# Mutating a nanobody against D-ribose pyranase

Target, D-ribose pyranase from Aeromonas salmonicida: MKRGVLLNAPLSALVAQMGHTDEITVCDAGLPIPAGPERIDLALMAGTPNLQTVLKALLTDLVVEKVIMASEIKLISPDTHQALLDQIETHSLEQGKPIAIEYCLHEEFKTRSRQSKAIVRSGEITPYANLILCAGVAF

Starting nanobody, numbered sequentially along the chain: DVQLVESGGGVVQPGGSLRLSCVASGYTDSIHSVGWYRQAPGKEREKVAHILSSGKKLYADSAKGRFTISRDESKNTVYLQMNSLRPEDTAAYYCRAYDYETGVAYWGQGTLVTVSS

Predicted structure:
Amino acid sequence: MKRGVLLNAPLSALVAQMGHTDEITVCDAGLPIPAGPERIDLALMAGTPNLQTVLKALLTDLVVEKVIMASEIKLISPDTHQALLDQIETHSLEQGKPIAIEYCLHEEFKTRSRQSKAIVRSGEITPYANLILCAGVAF
Amino acid sequence: DVQLVESGGGVVQPGGSLRLSCVASGYTDSIHSVGWYRQAPGKEREKVAHILSSGKKLYADSAKGRFTISRDESKNTVYLQMNSLRPEDTAAYYCRAYDYETGVAYWGQGTLVTVSS
Repeated sequence: MKRGVLLNAPLSALVAQMGHTDEITVCDAGLPIPAGPERIDLALMAGTPNLQTVLKALLTDLVVEKVIMASEIKLISPDTHQALLDQIETHSLEQGKPIAIEYCLHEEFKTRSRQSKAIVRSGEITPYANLILCAGVAF
Repeated sequence: DVQLVESGGGVVQPGGSLRLSCVASGYTDSIHSVGWYRQAPGKEREKVAHILSSGKKLYADSAKGRFTISRDESKNTVYLQMNSLRPEDTAAYYCRAYDYETGVAYWGQGTLVTVSS
């Protein structure tokens, strides 16, 4: 079997193909997914896998320089927002490089997600629990 | 301009204690993550302890149970209480602050800790 945290074949291939500034959207179960980006649907049932679980798997092998979230998450889903901030801060420390956090309106977030290499759908059902990961470099 | 000034380093015997201070000036609303790193001679700089934006505290395995990080927001000061010091804790200790909006990390000049008998 594959060693390490990330076992999922499509996600492993995606992470391996990420170049500097390439983007991945990780979304809740309800986010509209446009044509263009590769659709990777991991949603099994409501809540499973949740967003933080999918993010943990992706971050194990990915250098991130920026994360984009919808501003609405701050007021509508504050506990989820704080949990995602903690997860991003922890990854910044582990990779040894800072991660910038950018906010935009949800409508702009949806438009930006069209530029992603892939959109990874989780079973997350918390409102506005979506983020775009912008890949950095290890060197 | 964010500036960080460490203090409280010195020479101490094994089993002793020191408290390091990191005073920040020019602090902006976007700086939320603050922590301590150390670098022993001939070694890479390593993480010691951090306070996340939530207030959650993270410790390196080498520091757990012996070191405590804390923050006094009224004084813009982060502390590292180091107890049960060992010779392997000998290092220069650096304060780091992180700005989420710019992705910029700020470092202090360091304070030297020497643990020897």

Structures and binding changes alike come from a prediction model's assessment of each variant's interface, not from measurement.

Round 1. L58G scored far below the starting nanobody, which remained the parent. Leu58 in CDR2 had only grazed the target's Thr90 and Leu93, yet with glycine the binder could not be placed reliably. Such light contacts hardly explain the loss, so the leucine may help support CDR2 itself.

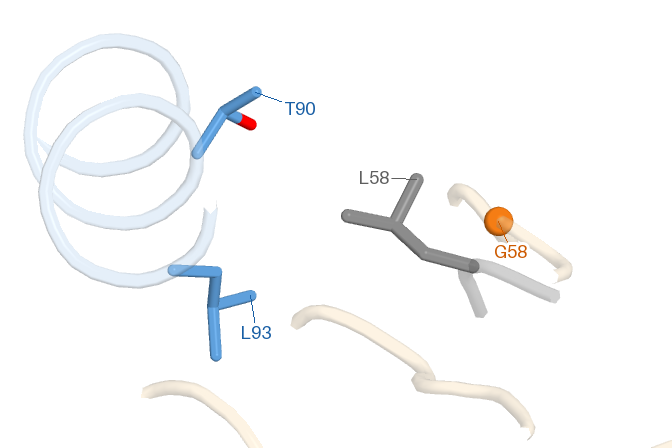
L58G near target Thr90 and Leu93, with the old side chain gray, the new one orange and target residues blue. Each close-up shows one of several predicted models, with close polar atoms joined by dashes; the text goes by what most predictions agree on, which may be fewer bonds.

Round 2. Y100F was predicted to be harmless but brought no gain and was not kept. In CDR3, Phe100 preserved the tyrosine's packing and backbone hydrogen bond with target Ile101, and also lay against target Glu89. The hydroxyl therefore appeared dispensable.

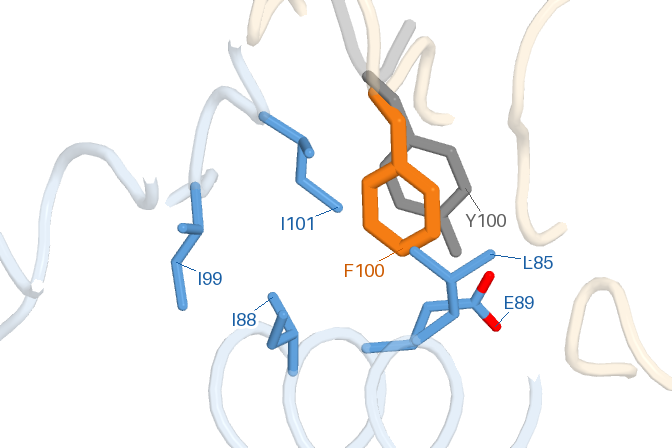
Y100F among target Leu85, Ile88, Glu89, Ile99 and Ile101.

Round 3. S53I was predicted to impair binding and was dropped. Ser53 in CDR2 had hydrogen-bonded to the target's Gln82 and Glu89, whereas the mutant had no dependable pose. Isoleucine lacks a hydroxyl, and its branched, nonpolar side chain probably suited this polar patch of helix poorly.

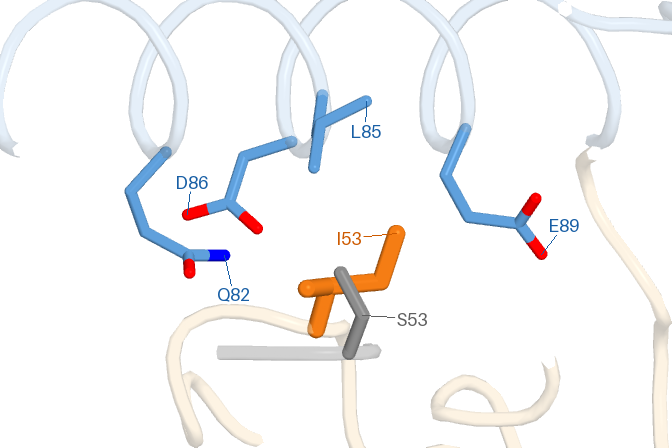
S53I beside target Gln82, Leu85, Asp86 and Glu89.

Round 4. E101S scored above the parent and replaced it. Both glutamate and serine at this CDR3 position merely brushed target Ile101, so the contacts did not explain the gain. Removing a negative charge may have helped near a helix bearing the target's acidic Asp86 and Glu89.

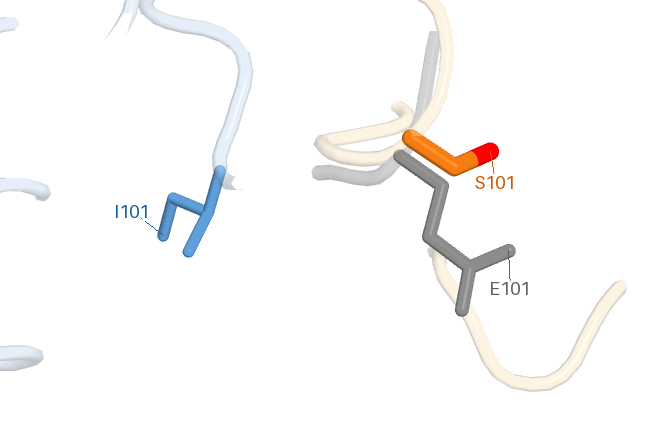
E101S next to target Ile101.

Round 5. With L52R+S54H, predicted binding was far weaker, and the parent stood. In CDR2, Leu52 had rested against target Asp86 and Glu89, while Ser54 had touched target Gln82 and hydrogen-bonded to Asp86. No convincing complex emerged with the larger residues. Crowding was a plausible cause, though either mutation could have been responsible.

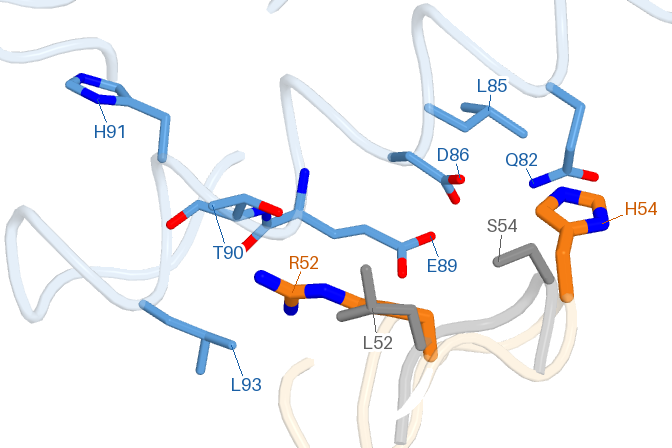
L52R+S54H laid onto the parent's pose, with target Gln82, Asp86, Glu89 and their neighbors.

Round 6. T102R was predicted to improve binding greatly and joined E101S in the parent. Arg102, like the threonine, only skimmed target Ala100, although the binder's Ala105 gained packing against target Pro98. That seemed too little to explain so large a gain. Added positive charge or a better-seated CDR3 may have contributed.

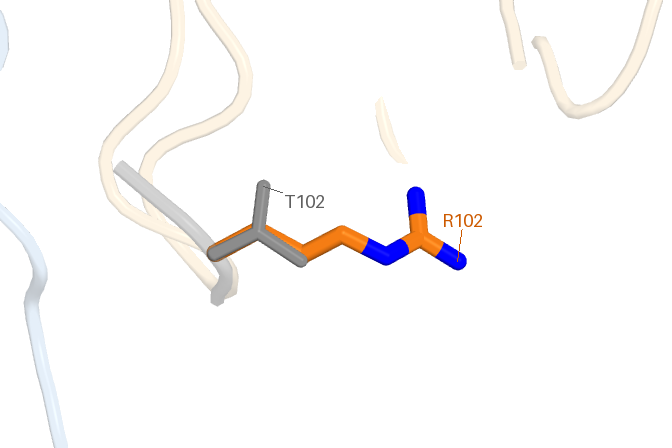
T102R, with no target residue close enough to be drawn.

Round 7. S53R+L58R scored far below the parent and was discarded. It replaced Ser53, a hydrogen-bond partner of target Glu89, and the lightly contacting Leu58, leaving the pose uncertain. Both positions had already been sensitive on their own, and positive charge near the acidic helix evidently could not compensate for changing them.

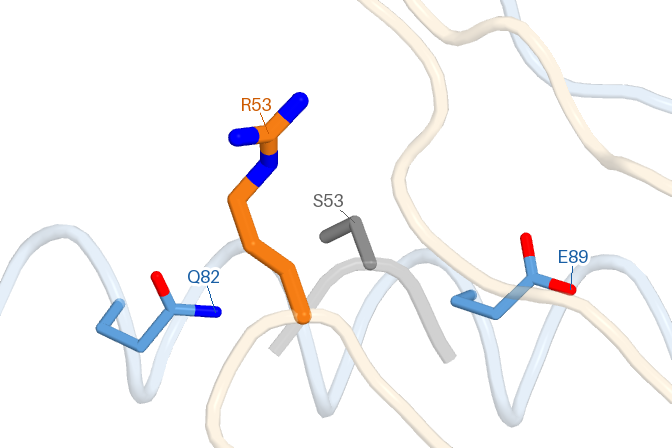
S53R beside target Gln82 and Glu89.

Round 8. Y98S+R102I was predicted to be harmful, and neither mutation was kept. The ring of Tyr98 in CDR3 had lain against target Leu93 and Pro98, whereas the short serine made no lasting contact. Ile102 still grazed target Ala100, but the binder's Ala105 lost its packing against Pro98. The two mutations' effects could not be separated.

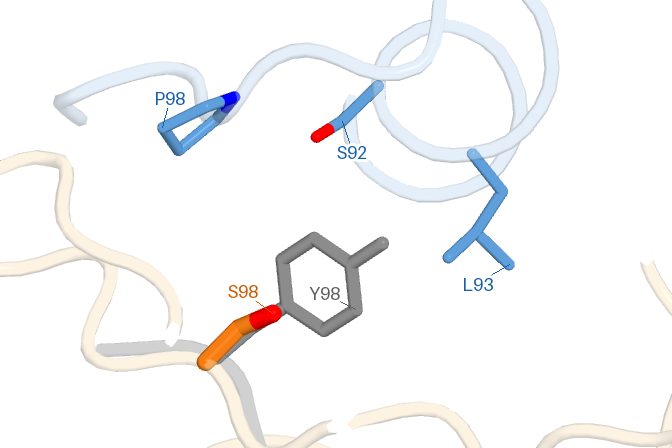
Y98S near target Ser92, Leu93 and Pro98.

Round 9. L52S made predicted binding far weaker and was rejected. Without the leucine against target Asp86 and Glu89, the binder had no reliable placement. Even acidic residues offer carbon atoms to pack against, and serine was probably too small and polar to cover them.

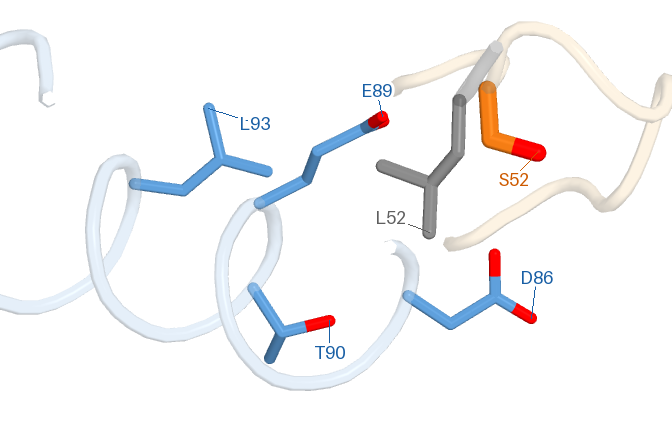
L52S laid onto the parent's pose, with target Asp86, Glu89, Thr90 and Leu93.

Round 10. R96I+G103F was predicted to be very harmful and was set aside. In CDR3, Ile96 lost the arginine's faint contacts with target Gly96 and Pro98, while Phe103 pressed against target Lys97 and Pro98, on a loop that glycine had only brushed. The pose shifted: binder Tyr100 gained a hydrogen bond to target Glu89 but lost its backbone bond to Ile101, and binder Ser54 and Tyr98 lost their packing against Gln82 and Pro98, respectively. The new contacts apparently did not repay the loss of the old ones.

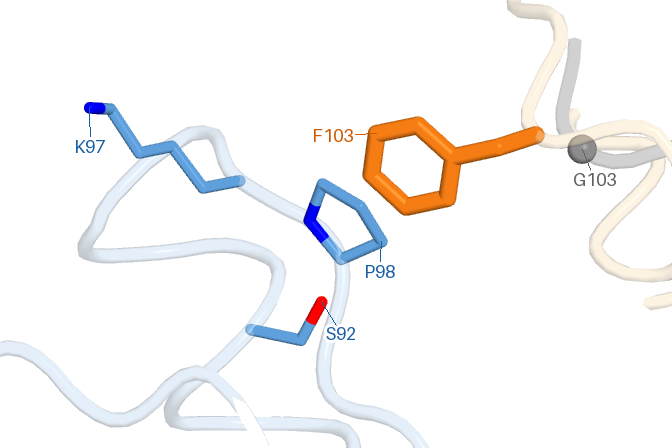
G103F near target Ser92, Lys97 and Pro98, with the parent laid onto the new pose.

Round 11. K56R scored about level with the parent, so lysine stayed. Both side chains at this CDR2 position are long and positive, and both made only glancing contact with target Asp86, consistent with a neutral exchange at the interface's edge.

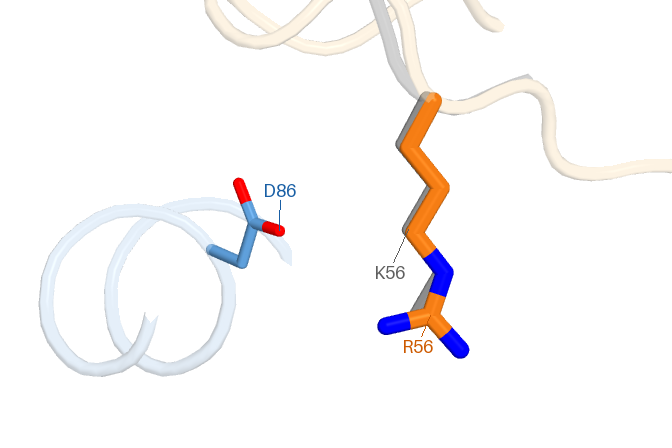
K56R near target Asp86.

Round 12. L52V+G103S was predicted to impair binding severely and was not adopted. The mutant found no trustworthy pose. Valine may have been too short to reproduce leucine's packing against target Asp86 and Glu89, or serine may have disturbed CDR3 where glycine passed target Pro98, Ile99 and Ala100. Neither was tested alone.

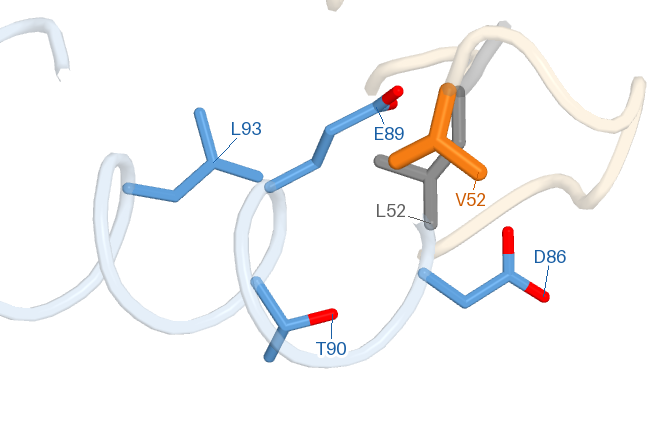
L52V laid onto the parent's pose, with target Asp86, Glu89, Thr90 and Leu93.

Round 13. Y98K scored far below the parent and was dropped. Tyr98 had covered the target's nonpolar Leu93 and Pro98, and with lysine the complex could not be modelled with confidence. A flexible, charged chain was probably a poor substitute for a broad ring.

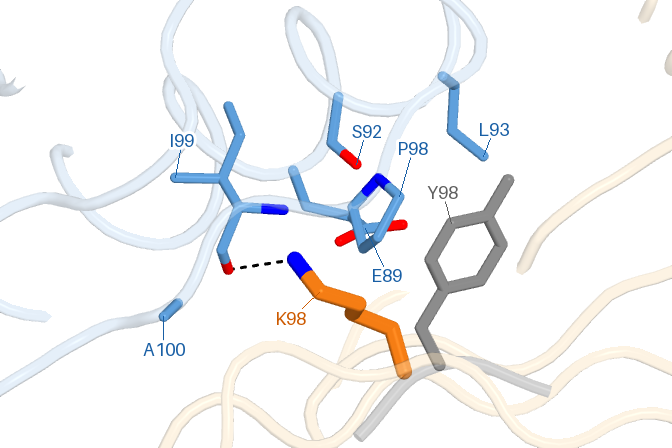
Y98K among target Glu89, Ser92, Leu93, Pro98, Ile99 and Ala100.

Round 14. Predicted binding was weaker with Y100I, so tyrosine stayed. Ile100 kept the backbone hydrogen bond and packing with target Ile101 but no longer lay against Glu89. Elsewhere, binder Ser53 gained a hydrogen bond to target Gln82, and binder Ala105 lost its packing against Pro98. Since phenylalanine had been tolerated, the aromatic ring seemed to be what mattered.

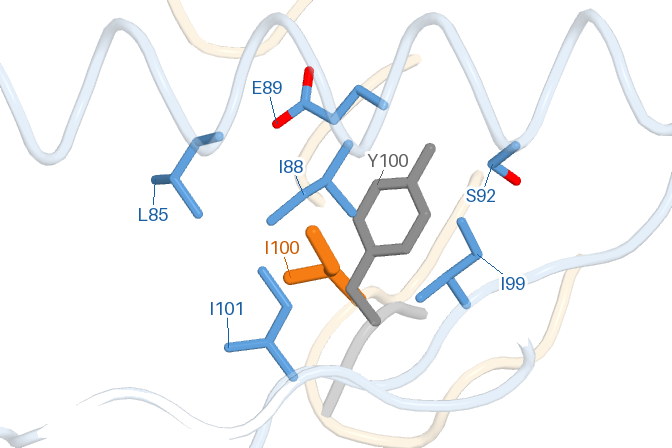
Y100I among target Leu85, Ile88, Glu89, Ser92, Ile99 and Ile101.

Round 15. S54P was predicted to be strongly harmful and was discarded. Serine had contacted target Gln82 and hydrogen-bonded to Asp86, while the proline variant could not be placed securely. Proline restricts the backbone and lacks an amide hydrogen, so it may have distorted the CDR2 loop.

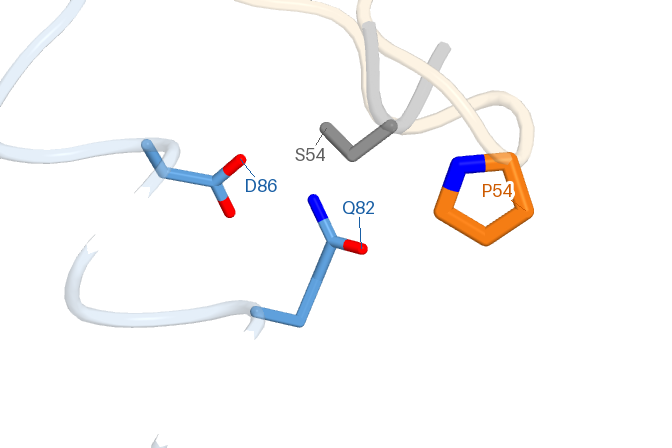
S54P beside target Gln82 and Asp86.

Round 16. S54G+A105F gave stronger predicted binding and became the parent. Gly54 gave up the hydrogen bond and only grazed target Gln82 and Asp86. In CDR3, Phe105 spread over target Lys97 and Pro98, where alanine had packed against Pro98 alone. The wider contact may have helped, but neither mutation was isolated. Losing the serine was tolerable here, suggesting that proline's problem had been its shape.

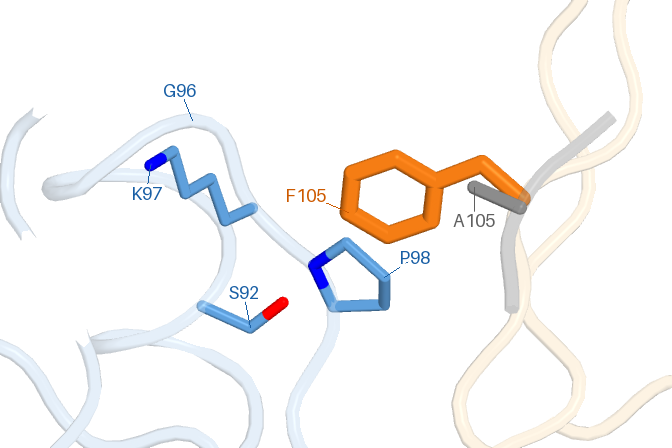
A105F near target Ser92, Gly96, Lys97 and Pro98.

Round 17. L52F+L58P scored below the parent and was not kept. Phe52 retained leucine's packing against target Asp86 and Glu89 and extended it to Thr90 and Leu93, while binder Lys56 gained a salt bridge to Asp86. Pro58 lost the light touch that Leu58 had on Thr90 and Leu93. The contacts did not explain the decline, though proline may have strained the binder at an already sensitive position.

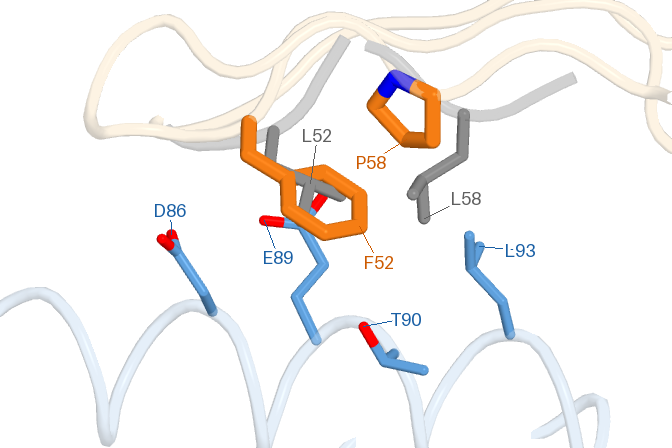
L52F+L58P beside target Asp86, Glu89, Thr90 and Leu93.

The best design carried S54G+E101S+T102R+A105F. It scored far above the starting nanobody, and its interface was predicted with confidence.

Final sequence: DVQLVESGGGVVQPGGSLRLSCVASGYTDSIHSVGWYRQAPGKEREKVAHILSGGKKLYADSAKGRFTISRDESKNTVYLQMNSLRPEDTAAYYCRAYDYSRGVFYWGQGTLVTVSS

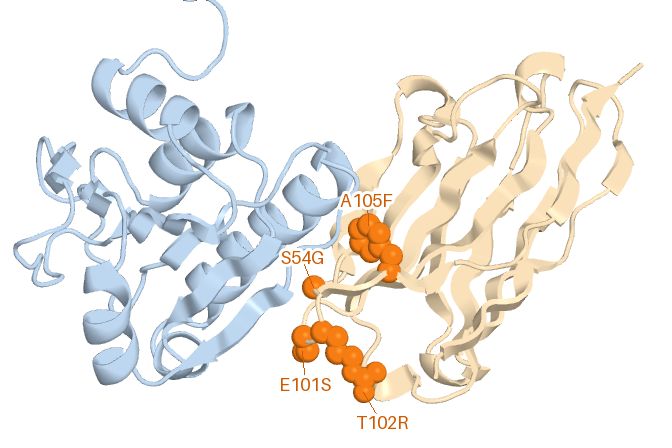
The final complex, with the target pale blue, the binder pale orange and the side chains that differ from the start as orange spheres.

The predictions favored a binder that held both the target's helix around Asp86, Glu89 and Leu93 and the loop and strand from Lys97 to Ile101. On the helix, this meant leucine at binder position 52 for packing and a small hydrogen-bonding serine at 53 for Glu89, with the binder's untested Lys47 and His50 against Leu93.

In CDR3, the predictions favored aromatic rings. In the final model, Tyr98 lay against target Glu89, Ser92, Pro98 and Ile99 and hydrogen-bonded to the Ile99 backbone. Tyr100 covered target Leu85, Glu89 and Ile101 and paired with the Ile101 backbone. Phe105 met target Lys97 and Pro98, though its benefit was seen only together with Gly54. Serine at binder position 101 and arginine at 102 were preferred despite minimal contact.

The predictions argued against serine at binder position 52, bulk at 53, proline at 54, removing the rings at 98 or 100, and replacing Leu58. Extra contacts were not enough when they came with a shifted pose or a proline at 58.